Engineer: The target is a bacterial response regulator transcription factor: MLQSDPRSIIYIEDDQEMIDLVAMILSRRGYEVKGIQGGRAGLSAIIDEKPDLILLDLMMPDIDGWDIFQQIRSRAETSAIPVIIITAKAQAIDKVLGLHIAKANDYICKPFRPQELLDSIDKVLRPGLAA

The starting antibody Fv is: VH: QVQLVQSGAEVKKPGASVKVSCKGSGYDFEWYYTHWVRQAPGQRLEWIGEILLAFRKTKYNQKFKGRVTLTVDISASTAYMELSSLRSEDTAVYYCARSDMLALPPPLDIWGQGTLVTVSS VL: DVVMTQSPLSLPVTPGEPASISCRSSQSLLSSSGKNKLNWYLQKPGQSPQLLIYGDSNRASGVPDRFSGSGSGTDFTLKISRVEAEDVGVYYCMQTLETPYTFGQGTKVEIK

Predicted starting complex, target first:
Amino acid sequence: MLQSDPRSIIYIEDDQEMIDLVAMILSRRGYEVKGIQGGRAGLSAIIDEKPDLILLDLMMPDIDGWDIFQQIRSRAETSAIPVIIITAKAQAIDKVLGLHIAKANDYICKPFRPQELLDSIDKVLRPGLAA
Amino acid sequence: QVQLVQSGAEVKKPGASVKVSCKGSGYDFEWYYTHWVRQAPGQRLEWIGEILLAFRKTKYNQKFKGRVTLTVDISASTAYMELSSLRSEDTAVYYCARSDMLALPPPLDIWGQGTLVTVSS
Amino acid sequence: DVVMTQSPLSLPVTPGEPASISCRSSQSLLSSSGKNKLNWYLQKPGQSPQLLIYGDSNRASGVPDRFSGSGSGTDFTLKISRVEAEDVGVYYCMQTLETPYTFGQGTKVEIK
């Protein structure tokens, strides 16, 4: 019987305090979170490390978060990695674009509750158990 | 409705301990910091410490380290502050207050009614 | 510890007139993420403190728009555009940049 291994997560977010909070919340379920400030640095890390899950804030100063999403999806080695958008862009049109047009695996609006984040990750990484 | 309800006033002798309770209702208690703040007569507010149950994480004002212990009882949605080796200068109103761990910055948005602790010499 | 200094400590006002309260910190309250870690509270007579302003300028839920906060770094101001009788009490600034979190001395606002 294999014991569950830590699942690796890269979180692209410019606010270090938010990175620290998300990492703390997810550690409760044994997830290993590497937070990266900056969209370009985050994309480089994703390509190098190929995490099990990407958490992506669309609102970053250096690059449009949609461009990062598009680059993840355009490369064969990263295109299958699940992406959960976590962002303050909460308009109905933004969620439609993220979920139904861009095909993000989930879309979480800030502010969010810790359990909402945990449930979303469980749904994306463990869909049979989250059902 | 979100509220914090504290235990009643206490009179203690120097050298004793006091334990003040703070019951939270109407919110997800374990995902909020519970802070303790005191106000001696005529003095400014003074932060004592905080506890976050979800991670068993505490921080204390070093002024009180060694004399104060913060704990929680999840099943009762109740936080406790215990202050030992009481002195007359510990006479104050003791408040609990909450803050959302995901609010940046995390303000103390809801306060208990306060508990007067009197240390008679 | 970060020292918080308020002025004035006593502020008698006439209803309908503006009031301004200053808060200065011994070090910058601007976090590495560019946010000011300063809050304002009002303690009305016989009551617990209540949140007015968080993050230097954001009004808490239910706080009238006659209250506004401004400032950055080490210097912050709370303004009441038109003081009402219900605004009397002691106003505190509080820093949450680093522990121990610290409050100013308080500014007592009262009707003259």
């Amino acid at each position: 019987m294999l014991q569950s291994d830590p699942r690796s997560i890269i979180y692209i977010e410019d606010d270090q305090e938010m990175i620290d909070l998300v990492a703390m919340i997810l550690s409760r379920r044994g997830y290993e979170v590497k937070g990266i400030q900056g969209g370009r640095a985050g994309l480089s890390a994703i390509i190098d490390e190929k995490p099990d899950l990407i958490l992506l804030d669309l609102m970053m100063p250096d690059i449009d978060g949609w461009d990062i999403f598009q680059q993840i999806r355009s490369r064969a080695e990263t295109s299958a990695i699940p992406v959960i958008i976590i962002t303050a862009k909460a308009q109905a049109i933004d969620k439609v674009l993220g979920l139904h047009i861009a095909k993000a695996n989930d879309y979480i609006c800030k502010p969010f509750r810790p359990q909402e984040l945990l449930d979303s990750i469980d749904k994306v990484l463990r869909p049979g158990l989250a059902a | 409705q979100v509220q914090l309800v504290q235990s009643g006033a206490e009179v203690k002798k120097p050298g004793a301990s006091v334990k003040v309770s703070c019951k939270g209702s109407g919110y997800d208690f374990e995902w909020y910091y519970t802070h303790w703040v005191r106000q001696a007569p005529g003095q400014r507010l003074e932060w004592i410490g905080e506890i976050l149950l979800a991670f068993r994480k505490t921080k204390y004002n070093q002024k009180f380290k060694g004399r104060v212990t913060l704990t929680v009882d999840i099943s009762a949605s109740t936080a406790y502050m215990e202050l030992s080796s009481l002195r007359s200068e510990d006479t104050a109103v003791y408040y609990c207050a909450r803050s959302d761990m995901l609010a940046l910055p995390p303000p103390l948005d809801i306060w208990g009614q306060g508990t007067l602790v009197t240390v008679s010499s | 510890d970060v020292v918080m200094t308020q002025s004035p400590l006593s502020l008698p006002v006439t209803p309908g007139e503006p009031a301004s309260i200053s808060c200065r910190s011994s070090q910058s309250l601007l976090s590495s993420s560019g946010k000011n870690k300063l809050n304002w509270y009002l303690q009305k007579p016989g009551q617990s403190p209540q949140l007015l302003i968080y993050g230097d300028s954001n009004r808490a839920s239910g706080v009238p728009d006659r209250f506004s906060g401004s400032g950055s770094g080490t210097d912050f101001t709370l303004k009441i555009s038109r003081v009402e009788a219900e605004d009397v009490g002691v106003y505190y600034c509080m820093q949450t940049l680093e522990t121990p979190y610290t409050f100013g001395q308080g500014t007592k606002v009262e009707i003259k």

Analyst: All structures and binding effects discussed here are inferred by computation, not measured.

Engineer: Numbering each chain sequentially, with H: and L: for the antibody and no prefix for the target, what does H:F55I/L:S31Y do? H:Phe55 rests against Met24, and L:Ser31 grazes Glu17.

Analyst: The predicted effect is negative, with no reliable placement on the target. Isoleucine may cover Met24 less well than a flat ring, but either substitution could be responsible.

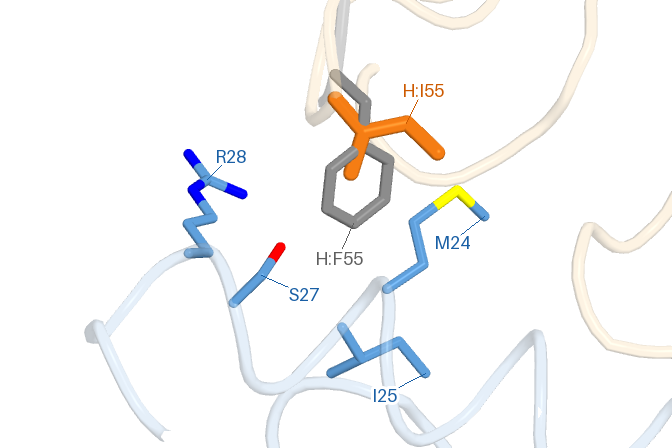
H:F55I overlaid on the earlier pose near Met24, Ile25, Ser27 and Arg28, with the old side chain gray, the new orange and target residues blue. Dashes in these pictures mark polar contacts in a single prediction; the description keeps to bonds found in a majority of the models.

Engineer: What about H:K57I/H:M101L? H:Lys57 just reaches Met24, while H:Met101 lies against Ile25.

Analyst: This variant comes out behind the start in the prediction, and its contacts are uncertain. Branched leucine might fit less easily than flexible methionine, though its effect isn't isolated.

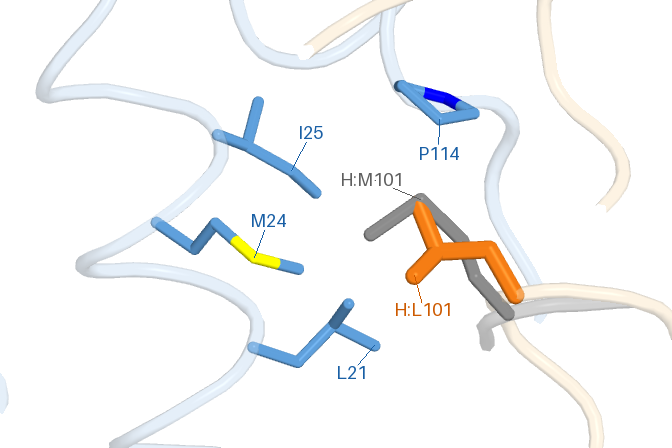
H:M101L beside target residues Leu21, Met24, Ile25 and Pro114.

Engineer: H:E30D/L:S33R changes a glutamate salt-bridged to Arg28 and a serine brushing Asp15 and Glu17. How does it fare?

Analyst: It is predicted to be damaging. Aspartate shortens the acid's reach, and arginine adds bulk along with a seemingly suitable charge. Without a dependable pose, the cause stays open.

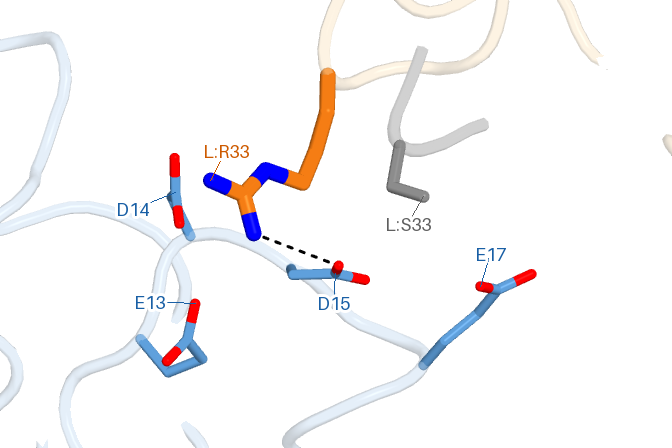
L:S33R beside target residues Glu13, Asp14, Asp15 and Glu17.

Engineer: And H:Y33F alone? That CDR-H1 tyrosine has no consistent target contact.

Analyst: The predicted effect is negative, and no clear binding arrangement emerges. The lost hydroxyl may support the antibody's own loops, but target contacts don't explain the result.

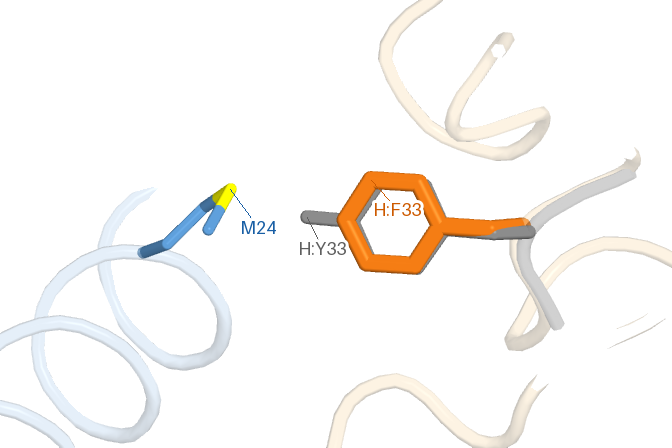
H:Y33F with the target's Met24.

Engineer: H:D28G/L:K35L replaces the salt-bridge partners of Arg113 and Asp15, respectively. What happens?

Analyst: It comes out behind in the prediction, with its position unresolved. Neither new residue is charged, so losing one or both bridges is a plausible cause.

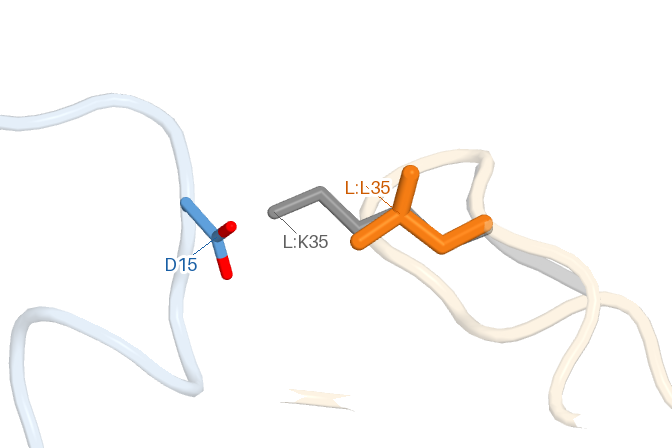
L:K35L overlaid on the earlier pose near the target's Asp15.

Engineer: How about H:W31F/H:L102R? H:Trp31 contacts Ile25, Arg28, Pro114 and Leu118; H:Leu102 sits among Leu21, Ile25, Phe112 and Pro114.

Analyst: The pair is predicted to be damaging and yields no trustworthy pose. Arginine probably suits that hydrophobic patch poorly, although the smaller ring at H:31 could also contribute.

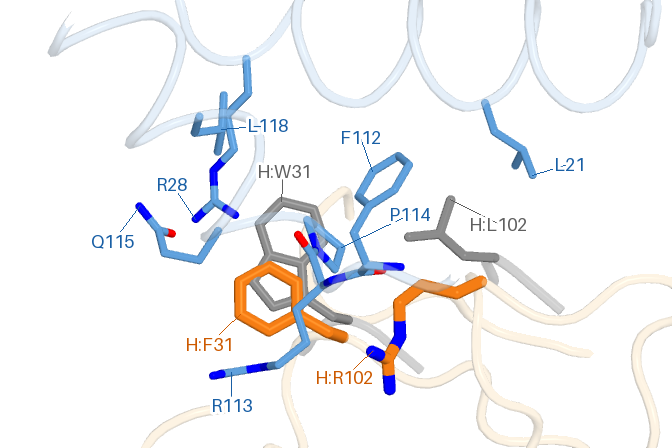
H:W31F/H:L102R overlaid on the earlier pose near target residues including Leu21, Arg28, Phe112 and Pro114.

Engineer: H:D28N/H:M101L revisits the aspartate paired with Arg113 and the methionine against Ile25. Where does it rank?

Analyst: Behind the start in the prediction, which leaves the start as the incumbent, our best so far. The new contacts are unclear. Asparagine keeps aspartate's shape without its charge, perhaps costing the bridge, but leucine may share the blame.

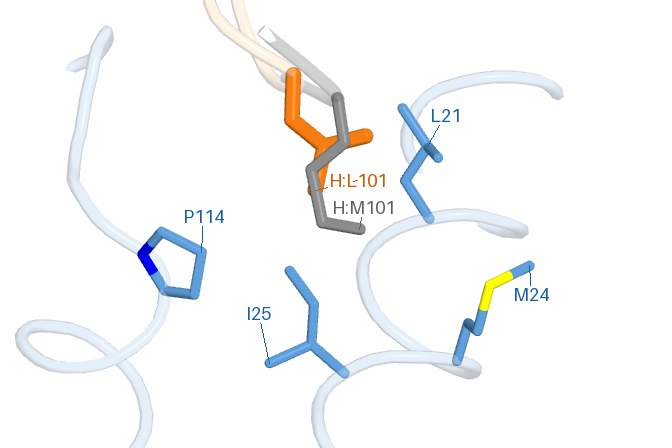
H:M101L with Leu21, Met24, Ile25 and Pro114 of the target.

Engineer: What does H:D100E do? This CDR-H3 aspartate has no lasting contact with the target.

Analyst: The predicted effect is strongly positive, and this becomes the incumbent. H:Glu100 only grazes Pro111, but neighbouring H:Met101 gains packing against Leu21. The longer side chain may help by settling the loop against the hydrophobic patch.

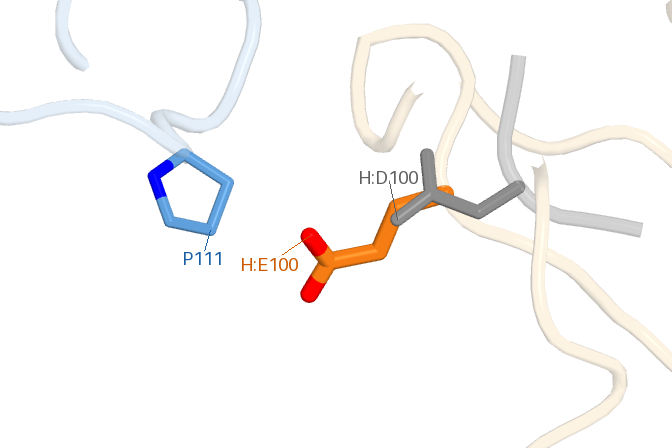
H:D100E with the target's Pro111.

Engineer: On that background, what about H:L102F? The leucine now touches Met18, Leu21, Ile25, Phe112 and Pro114.

Analyst: It falls far behind in the prediction and cannot be placed with confidence. Phenylalanine is also hydrophobic, which suggests that size and shape matter here: a rigid ring may not fit where leucine does.

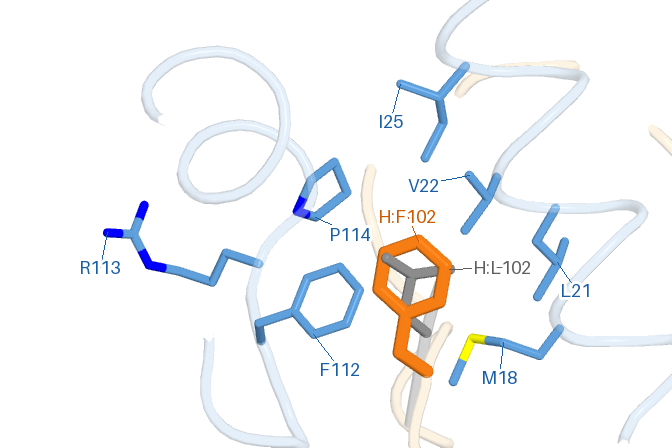
H:L102F among target residues including Met18, Leu21, Ile25, Phe112 and Pro114.

Engineer: And H:F55Y, in CDR-H2? The incumbent's phenylalanine leans on Met24 and Arg28.

Analyst: That is predicted to be severely damaging. Yet tyrosine keeps both contacts and adds hydrogen bonds to the backbone of Met24 and Ile25, so the contacts don't account for it. Possibly, stripping water from the hydroxyl costs more than those bonds return.

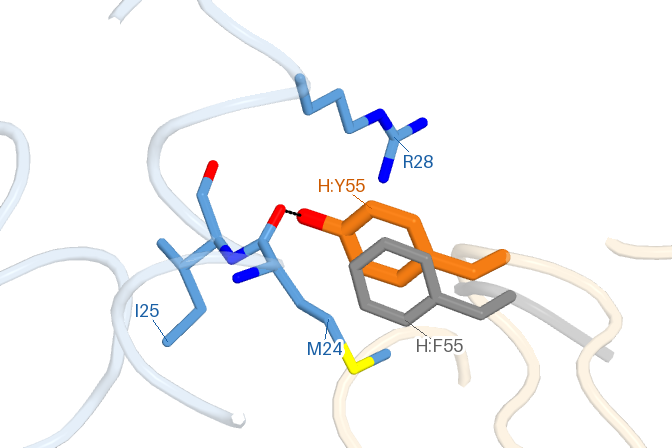
H:F55Y beside target residues Met24, Ile25 and Arg28.

Engineer: H:P107Q replaces a CDR-H3 proline that makes no regular target contact. What is the result?

Analyst: It comes out ahead in the prediction and joins H:D100E in the incumbent. Glutamine makes no regular contact either, and H:Glu30 loses its salt bridge to Arg28. Nothing in those contacts explains the gain, though removing proline may relax the loop's backbone.

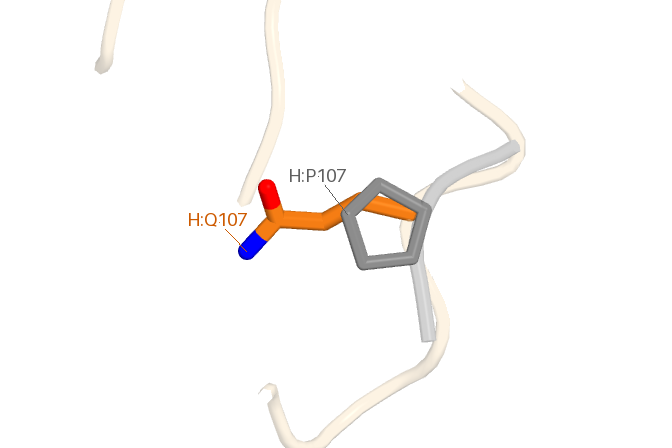
H:P107Q, with no target residue close enough to draw.

Engineer: What about H:T34I/L:K37Y? Neither residue steadily touches the target in the incumbent, although L:Lys37 pairs with Glu17 in the starting design.

Analyst: The pair is predicted to be advantageous, and both substitutions carry forward. L:Tyr37 hydrogen-bonds to Glu17, and L:Ser33 gains a hydrogen bond to Asp15, while H:Ile34 has no persistent contact. A better polar fit for CDR-L1 is plausible, but isoleucine could help indirectly.

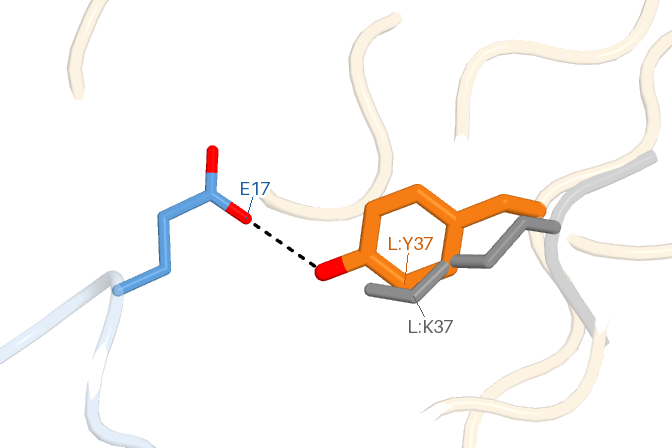
L:K37Y near the target's Glu17, with the old binder overlaid on the new pose.

Engineer: How does H:A54G compare? The alanine lightly touches Arg28.

Analyst: It is predicted to be tolerated, with essentially no change, so the incumbent keeps alanine. Glycine brushes Arg28 too, suggesting that the methyl group contributes little.

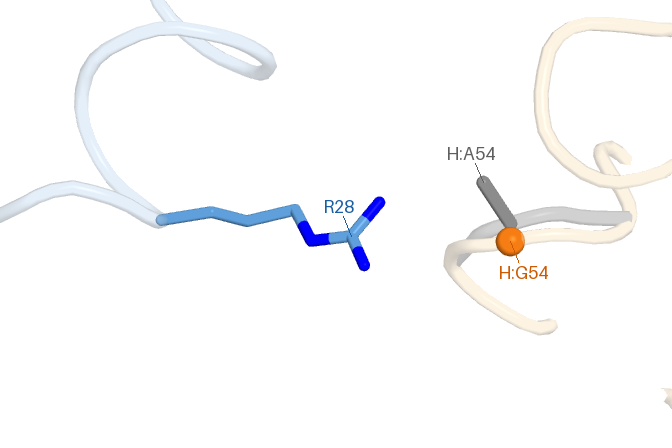
H:A54G with the target's Arg28.

Engineer: And H:K57N/H:L102R? The lysine skims Met24, and the leucine nestles among Met18, Leu21, Ile25, Phe112 and Pro114.

Analyst: The predicted effect is strongly negative, with no convincing pose. Burying a long, charged side chain among nonpolar residues is the likely problem, consistent with the other H:102 variants, though H:K57N cannot be excluded.

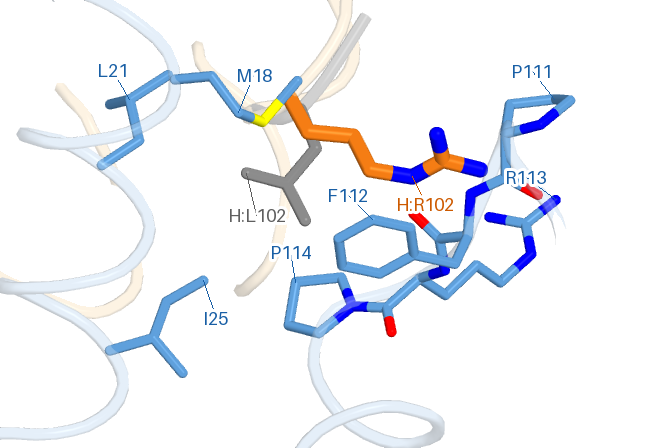
H:L102R overlaid on the earlier pose near target residues including Met18, Leu21, Ile25 and Phe112.

Engineer: Which design is best overall?

Analyst: The one carrying H:T34I/H:D100E/H:P107Q/L:K37Y. It comes out far ahead of the start in the prediction, with moderate confidence in its modelled interface: VH: QVQLVQSGAEVKKPGASVKVSCKGSGYDFEWYYIHWVRQAPGQRLEWIGEILLAFRKTKYNQKFKGRVTLTVDISASTAYMELSSLRSEDTAVYYCARSEMLALPPQLDIWGQGTLVTVSS VL: DVVMTQSPLSLPVTPGEPASISCRSSQSLLSSSGKNYLNWYLQKPGQSPQLLIYGDSNRASGVPDRFSGSGSGTDFTLKISRVEAEDVGVYYCMQTLETPYTFGQGTKVEIK

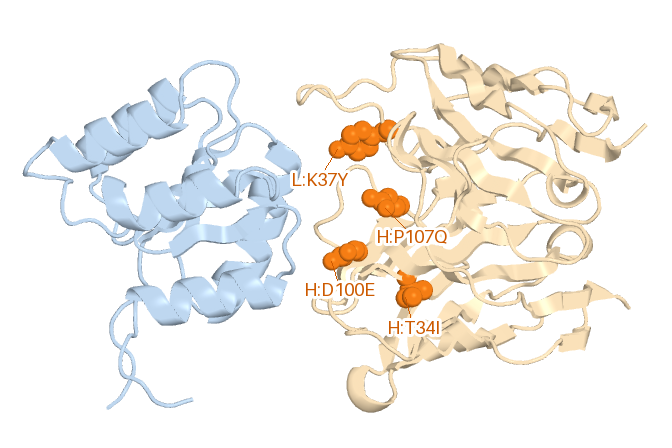
The whole final complex, with the target pale blue, the binder pale orange and side chains that differ from the start as orange spheres.

Engineer: What does this target want from a binder?

Analyst: The predictions favor hydrophobic coverage of the helical face bearing Met18, Leu21, Met24 and Ile25, extending to Phe112 and Pro114. H:Leu102 sits at the centre, flanked by nonpolar H:Met101 and H:Leu104, with aromatic packing from H:Trp31 and H:Phe55.

Around that core they favor complementary polar groups: acidic H:Asp28 for Arg113, basic L:Lys35 and hydrogen-bonding L:Ser33 for Asp15, and L:Tyr37 for Glu17. Those preferences rest on modelled contacts and paired substitutions, while the bridge to Arg28 appears dispensable. Glutamate at H:100 and glutamine at H:107 are also favored, perhaps through loop shape.

The predictions argue against a ring or, probably, a charge at H:102, against adding a hydroxyl to H:Phe55 or removing one from H:Tyr33, and, less certainly, against neutralizing H:Asp28 or L:Lys35.